The target is a type II toxin-antitoxin system RelE/ParE family toxin from Archaea.

Target sequence: MYQVELTKLAKQFLKKLSQQNAELILKKVHTLRDNPFPKLKKLKGSKLWRLRIANYRAVIDVIISGKKIRVLRIGHRKNIY

Starting antibody Fv, numbered sequentially along each chain: VH: QVQLQESGPGLVKPSETLSLTCTVSGFSVREYFLHWVRQAPGKGLEWLGVIRYYWGTKYNTPFTSRLTISVDTSKNQFSLKLSSVTAADTAVYYCARFHNGALDHWGQGTLVTVSS VL: EIVLTQSPDFQSVTPKEKVTITCRASQSVGTLLHWYQQKPDQSPKLLIKHASTLHSGIPSRFSGSGSGTDFTLTINSLEAEDAATYYCQQSQSNPLTFGQGTKLEIK

In silico complex, binder last:
Amino acid sequence: MYQVELTKLAKQFLKKLSQQNAELILKKVHTLRDNPFPKLKKLKGSKLWRLRIANYRAVIDVIISGKKIRVLRIGHRKNIY
Amino acid sequence: QVQLQESGPGLVKPSETLSLTCTVSGFSVREYFLHWVRQAPGKGLEWLGVIRYYWGTKYNTPFTSRLTISVDTSKNQFSLKLSSVTAADTAVYYCARFHNGALDHWGQGTLVTVSS
Amino acid sequence: EIVLTQSPDFQSVTPKEKVTITCRASQSVGTLLHWYQQKPDQSPKLLIKHASTLHSGIPSRFSGSGSGTDFTLTINSLEAEDAATYYCQQSQSNPLTFGQGTKLEIK
Repeated sequence: MYQVELTKLAKQFLKKLSQQNAELILKKVHTLRDNPFPKLKKLKGSKLWRLRIANYRAVIDVIISGKKIRVLRIGHRKNIY
Repeated sequence: QVQLQESGPGLVKPSETLSLTCTVSGFSVREYFLHWVRQAPGKGLEWLGVIRYYWGTKYNTPFTSRLTISVDTSKNQFSLKLSSVTAADTAVYYCARFHNGALDHWGQGTLVTVSS
Repeated sequence: EIVLTQSPDFQSVTPKEKVTITCRASQSVGTLLHWYQQKPDQSPKLLIKHASTLHSGIPSRFSGSGSGTDFTLTINSLEAEDAATYYCQQSQSNPLTFGQGTKLEIK
């Protein structure tokens, strides 16, 4: 299984949300542990991936050699890119 | 079968630290927001704080200097420590799980009395 | 912090009557308002989530309504087992807050 990590920036965004919206995002991020790639879309011109969570998006770095998933940023779909 | 159960000393001396543990079964402490709520005898419900693995903690404003909530994933438990207690901290303490927008499962509660 | 004010504080009611309990928020909580039942010496029990969604296993005589700042819990045809204290709770913002409670007695 992959280990999930959140950056300080990702955590700060989540703490601004209601617990219900933070729960929605964290549940979706947790599903990446088993098999991340079917749920992710590669960002154009980048090593990074995108996860879609309703009106939210997460920018994710997948480190295959260490089996780590790093959630770099989370934001509303309009503001993340 | 989701279950939560509080445990800890029922009597704590003034100025000391109240320490409680919530043991859960039927789910992992890594997967949910987990709350502590208390109720003084004959009074209403007072939210103390919350912990979520990966996210961290948030405490109710009056308790920010005295309250620590932590999680032990290996034991599937989360805990409360409240320092510098007074008689005003005498209450039934509940742990609860947040799911689908609300606190859907609660422990049975444990009475903690602060007395000399 | 969002203050929730319940009305009434206490109500004594005859079985089979309709009971209405209100909860008013000091600022909008959208539909993130929930209702709990607490019987003597028991932990709270979730009744209604998101203002109007009946929680699994709760009898259909319970219903909830409202959005924004004004919310209502209704018990149609009260039963003796409904004697309890009822709390509203908001999850729109931290800190989470509860109403002061409404004690309901059967007589």

All structures and binding effects are computed rather than measured, and the predictions may be mistaken.

## Mutant 1

Heavy W55Q + light S91Q replaces a tryptophan lying against target Leu14, Lys15 and Leu26, and a serine grazing target Ser18. Predicted affinity decreases sharply, so the starting antibody remains the working design. No reliable binding mode emerges. Losing a large ring beside two leucines is a plausible cause, although the light substitution may contribute.

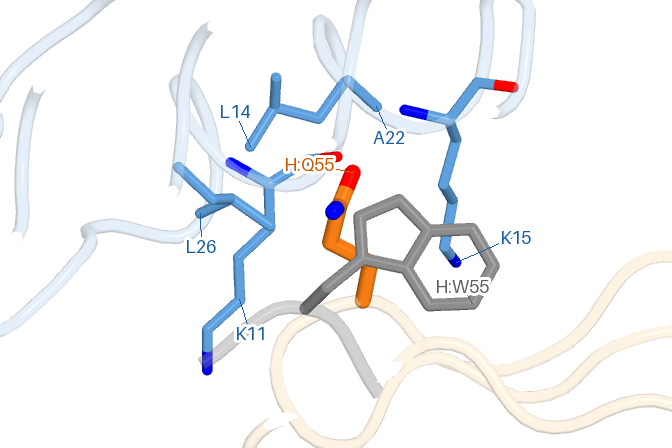
Heavy W55Q, with the old side chain in gray, the new one in orange, and target Lys11, Leu14, Lys15, Ala22 and Leu26 in blue. Here and below, any dashes link polar atoms that lie close in one sampled model; the text counts only contacts that most of the models share.

## Mutant 2

Heavy H99W + light L32S changes a histidine hydrogen-bonded to target Lys27 and a leucine just reaching target Gln20. The pair is predicted to weaken binding and is dropped. Light Ser32 gains a hydrogen bond to Gln20, but heavy Trp99 merely rests against Lys27, and heavy Trp55 loses target Leu26. The losses apparently outweigh the gain.

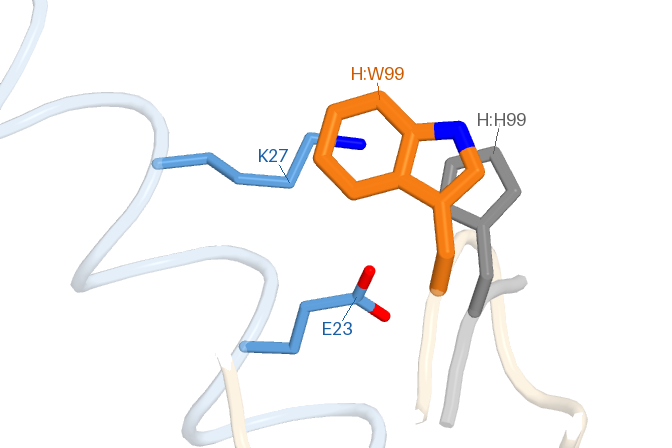
Heavy H99W beside target Glu23 and Lys27.

## Mutant 3

In heavy K58Q + light L96D, the original lysine has no persistent target contact and the leucine brushes target Gln19. Predicted binding is improved, and this mutant becomes the working design. Neither new residue engages the target more closely, and light Asn94 loses its hydrogen bond to Gln19, so the contacts do not explain the gain.

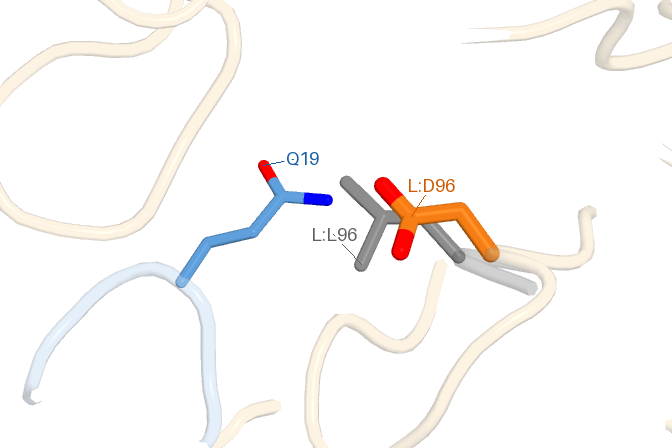
Light L96D beside target Gln19.

## Mutant 4

Heavy R52L + G56L replaces an arginine resting on target Leu26 and a glycine skimming target Lys15. Predicted binding is greatly reduced, and neither substitution is kept. Heavy Leu52 still meets Leu26, and heavy Leu56 reaches target Lys11 and Leu14. Despite further gains elsewhere, heavy Trp55 loses Leu14 and Lys15, and heavy Phe33 loses target Gln19. Bulk at heavy position 56 may displace the neighboring ring.

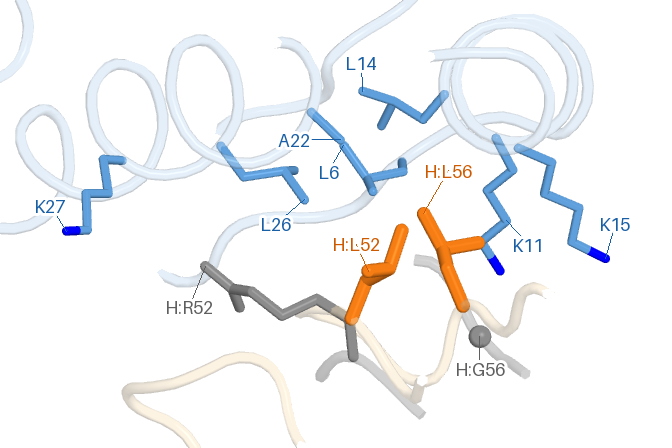
Heavy R52L + G56L with target residues including Lys11, Leu14, Lys15 and Leu26.

## Mutant 5

Heavy W55F + F98H alters the tryptophan covering target Leu14, Lys15 and Leu26, and a phenylalanine against target Gln19, Gln20 and Glu23. The combination is predicted to be strongly deleterious and is set aside. The complex cannot be modelled with confidence. Shrinking both rings may remove too much packing surface.

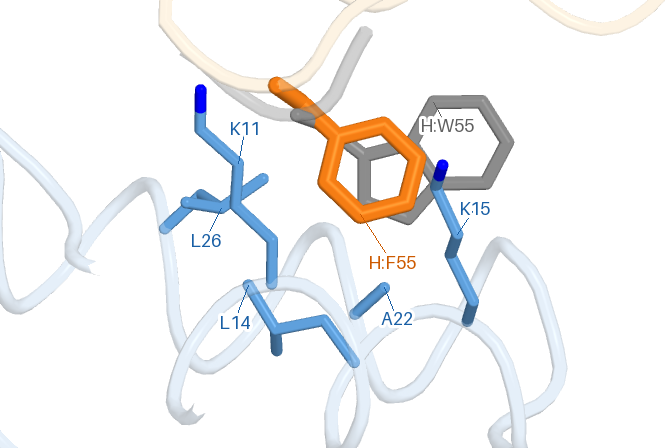
Heavy W55F with target Lys11, Leu14, Lys15, Ala22 and Leu26.

## Mutant 6

Heavy W55Y + Q58Y exchanges the same tryptophan, along with a glutamine that has no stable target partner. Predicted affinity increases markedly, and both substitutions enter the working design. Heavy Tyr55 retains target Leu14, Lys15 and Leu26 and adds a backbone hydrogen bond to Lys15, against which heavy Tyr58 now lies.

Nearby, heavy Arg52 forms a salt bridge with target Glu23, and heavy Tyr54 gains Leu26 and a hydrogen bond to target His30, although heavy Phe98 loses Glu23. Aromatic rings suit the long aliphatic stem of lysine, and the whole CDR-H2 loop seems better seated. Neither tyrosine can be credited alone.

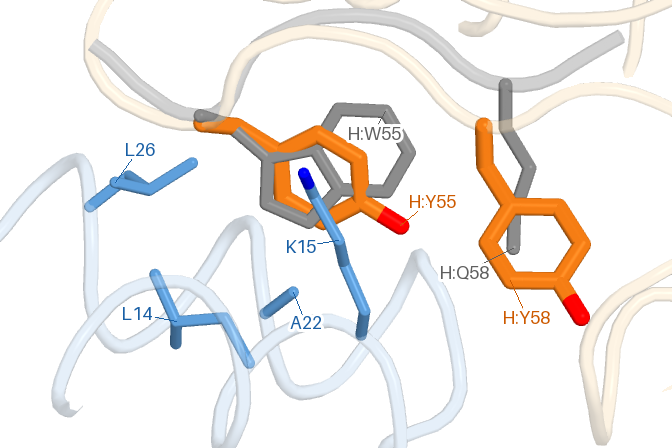
Heavy W55Y + Q58Y with target Leu14, Lys15, Ala22 and Leu26.

## Mutant 7

Heavy F33Y + G56A enlarges a phenylalanine set among target Gln19, Ala22, Glu23 and Leu26, and the glycine grazing target Lys15. This is predicted to weaken binding severely, leaving the working design as it is. No dependable pose results, perhaps because there is little room for the added hydroxyl, the added methyl or both.

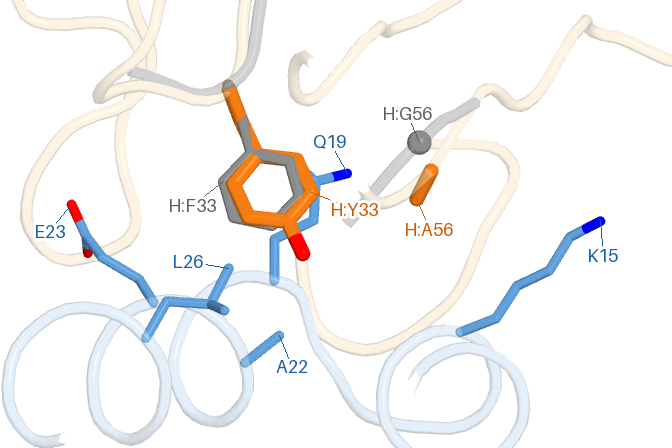
Heavy F33Y + G56A with target Lys15, Gln19, Ala22, Glu23 and Leu26.

## Mutant 8

Light S91H + N94Y replaces a serine brushing target Ser18 and Gln19, and an asparagine that now hydrogen-bonds to Gln19 and the target Lys15 backbone. Predicted affinity decreases steeply, and the mutant is discarded. Light His91 stays peripheral, while light Tyr94 leans on Gln19 with neither hydrogen bond. Heavy Phe33 loses Gln19 and heavy Tyr55 loses its bond to Lys15. New bonds to target Lys27 and His30 apparently cannot offset this disturbance.

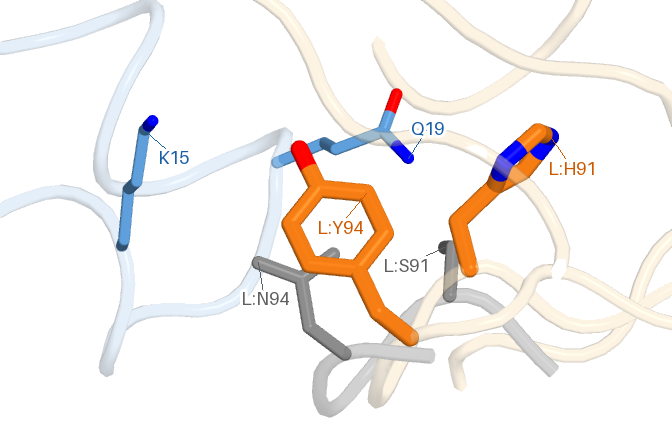
Light S91H + N94Y beside target Lys15 and Gln19.

## Mutant 9

Heavy Y53L + Y55L removes two rings, the first skimming target Leu26 and the second engaging target Leu14, Lys15 and Leu26. Predicted binding is much reduced, so both tyrosines stay. Heavy Leu53 makes no lasting contact, and heavy Leu55 gains target Lys11 but gives up Leu26 and the backbone hydrogen bond. The heavy Arg52 salt bridge and some heavy Tyr54 packing also disappear, suggesting that leucines support this loop less well than rings do.

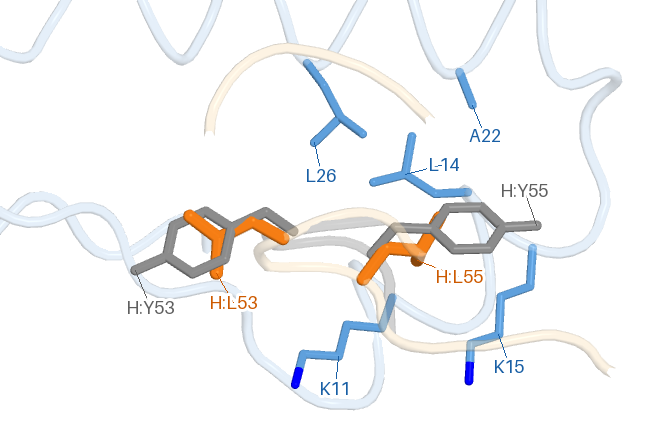
Heavy Y53L + Y55L with target Lys11, Leu14, Lys15, Ala22 and Leu26.

## Mutant 10

Heavy Y55W + light L32N changes the tyrosine on target Leu14, Lys15 and Leu26, and a leucine at the edge of target Ser18 and Gln20. The pair is predicted to be deleterious and is not retained. Light Asn32 only grazes Gln20. Heavy Trp55 preserves the tyrosine's contacts, including the backbone hydrogen bond, but heavy Arg52 loses its salt bridge and heavy Tyr54 loses Leu26 and its bond to target His30. The cost may therefore be indirect.

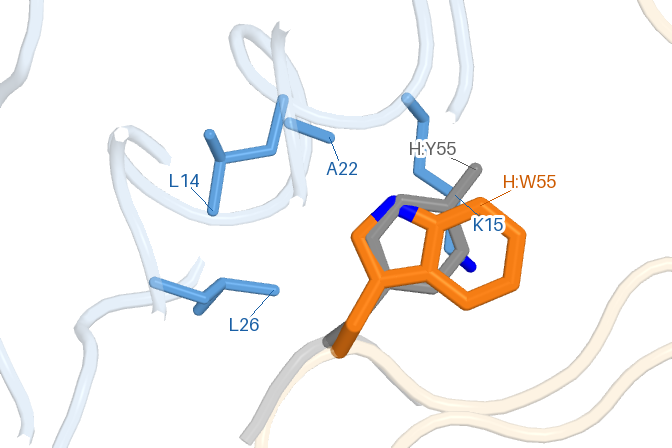
Heavy Y55W with target Leu14, Lys15, Ala22 and Leu26.

## Mutant 11

Heavy Y55W + G101M replaces that tyrosine again, together with a glycine just reaching target Gln20. Predicted affinity decreases, and the working design stands. Heavy Trp55 holds the same contacts and heavy Met101 settles against Gln20, but light His50 loses its hydrogen bond there. Heavy Tyr54 and Tyr58 lose target Leu26 and Lys15, respectively. The recurring Leu26 loss hints that the larger ring unsettles its neighbors.

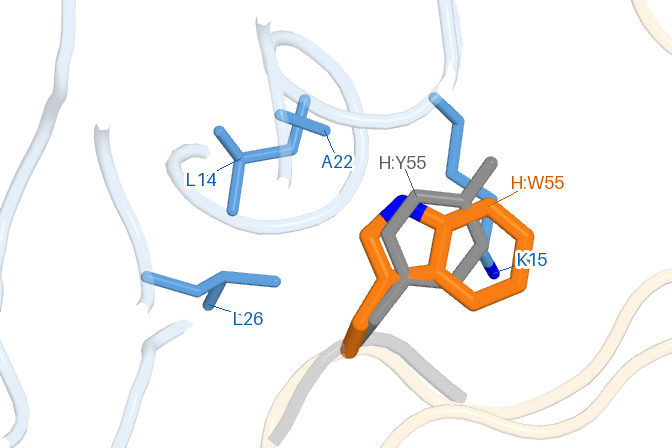
Heavy Y55W beside target Leu14, Lys15, Ala22 and Leu26.

## Mutant 12

Light L32N + N94D substitutes the leucine bordering target Ser18 and Gln20, and the asparagine bonded to target Gln19 and the Lys15 backbone. A large decrease in predicted affinity rules the mutant out. Its binding mode is uncertain. Unlike asparagine, an aspartate side chain cannot donate a hydrogen bond to a backbone carbonyl, which may explain part of the loss.

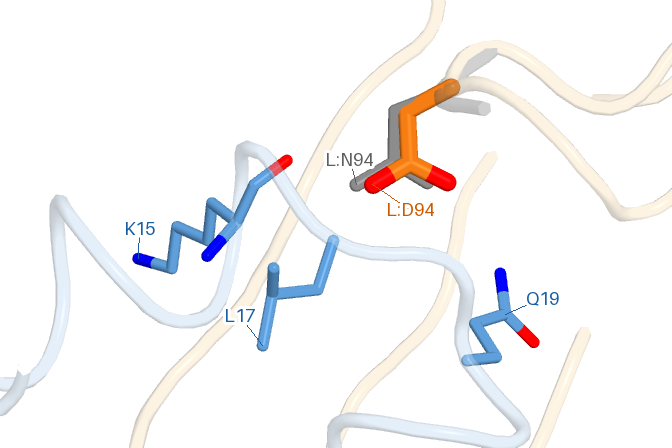
Light N94D, laid onto the working design's pose, with target Lys15, Leu17 and Gln19.

## Mutant 13

Heavy F33E + Y54W changes the phenylalanine on target Gln19, Ala22, Glu23 and Leu26, and a tyrosine that contacts target Val4, Leu6 and Leu26 and hydrogen-bonds to target His30. Predicted binding is sharply reduced, and both substitutions are dropped. No convincing complex is obtained. Glutamate would bring like charge near Glu23, and tryptophan lacks the tyrosine hydroxyl, so either could be responsible.

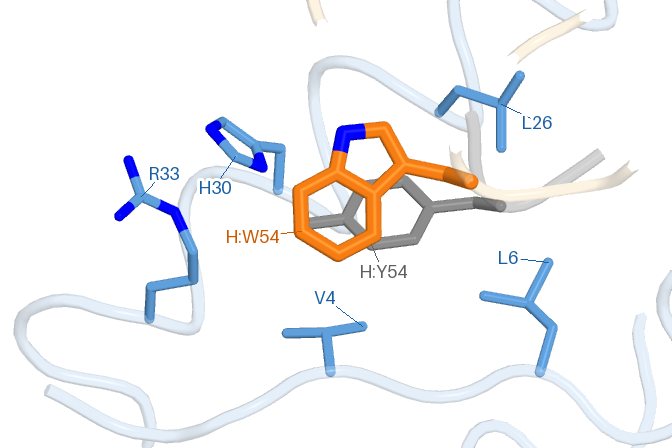
Heavy Y54W, laid onto the working design's pose, with target Val4, Leu6, Leu26, His30 and Arg33.

## Mutant 14

Heavy F33N + Y55W alters two rings that share target Leu26, the first also covering target Gln19, Ala22 and Glu23, the second target Leu14 and Lys15. The mutant is predicted to be highly deleterious and is rejected. It has no reliable pose. Because the other heavy Y55W mutants suffer less, losing the phenylalanine's nonpolar surface probably adds to the penalty.

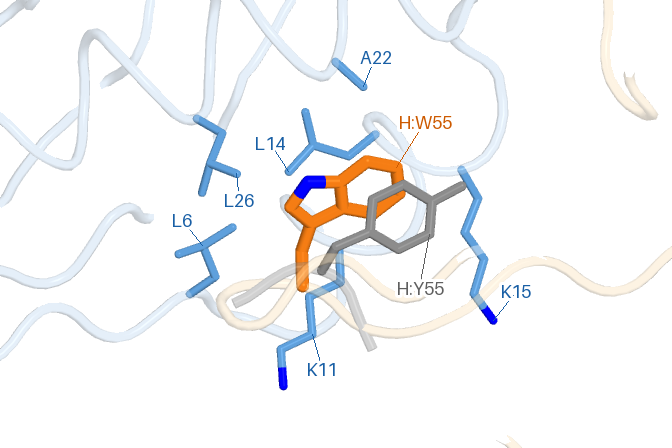
Heavy Y55W with target Leu6, Lys11, Leu14, Lys15, Ala22 and Leu26.

## Mutant 15

Heavy Y53H + light D96W replaces the tyrosine skimming target Leu26 and an aspartate that, in the working design, hydrogen-bonds to target Gln19. The pair is predicted to strengthen binding and is carried forward. Heavy His53 remains marginal, while light Trp96 lies against Gln19 and light Asn94 loses its bond to that residue. Aromatic packing on the glutamine may outweigh the lost hydrogen bonds, although the histidine could also contribute.

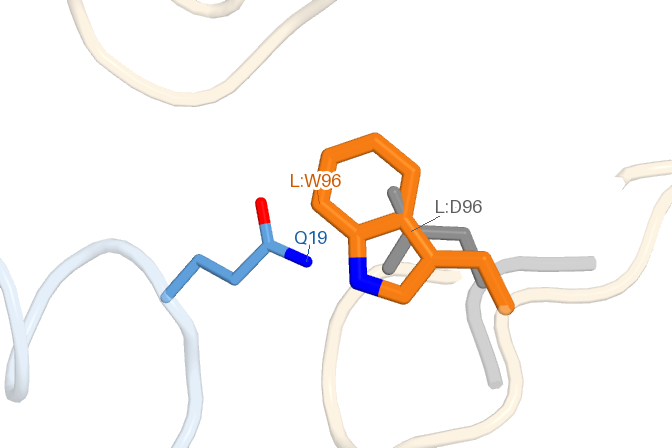
Light D96W beside target Gln19.

## Final design and target preferences

Mutant 15 ranks best overall, with predicted binding greatly improved over the start, from which it differs by heavy Y53H + W55Y + K58Y and light L96W.

Final sequence: VH: QVQLQESGPGLVKPSETLSLTCTVSGFSVREYFLHWVRQAPGKGLEWLGVIRHYYGTYYNTPFTSRLTISVDTSKNQFSLKLSSVTAADTAVYYCARFHNGALDHWGQGTLVTVSS VL: EIVLTQSPDFQSVTPKEKVTITCRASQSVGTLLHWYQQKPDQSPKLLIKHASTLHSGIPSRFSGSGSGTDFTLTINSLEAEDAATYYCQQSQSNPWTFGQGTKLEIK

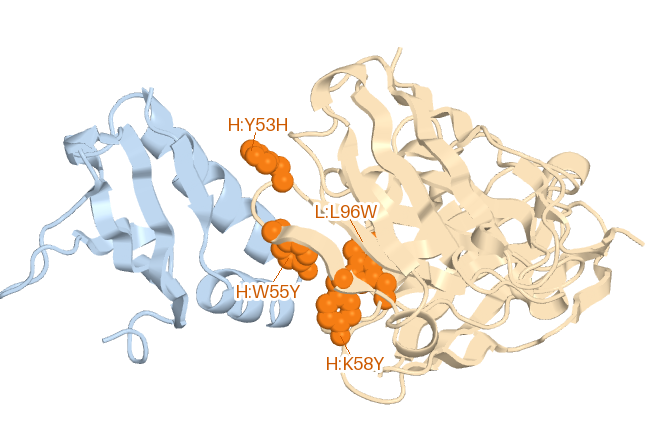
The final complex, with the target in pale blue, the binder in pale orange and side chains that differ from the start as orange spheres.

The predictions favor aromatic side chains along the target's helical face. Heavy Phe33 covers target Gln19, Ala22, Glu23 and Leu26, heavy Tyr55 spans target Leu14, Lys15 and Leu26, and heavy Tyr58 flanks Lys15. Heavy Tyr54 extends to the target strand residue Val4 and nearby Leu6, while heavy Phe98 and light Trp96 both meet Gln19.

Polar partners complete the modelled interface: a positive charge at heavy Arg52 for target Glu23, a small neutral donor at light Asn94 for the Lys15 backbone, and hydrogen bonds from heavy His35, Tyr54 and Thr57 and light His50 to target Gln19, His30, Lys15 and Gln20, respectively.

The predictions disfavor replacing heavy Phe33 or light Asn94, enlarging heavy Gly56, and placing a nonaromatic residue at heavy position 55, where tyrosine appears preferable to tryptophan. They also caution against adding contacts at the expense of established ones nearby. Since every mutant carries two substitutions, these preferences for individual positions remain inferences.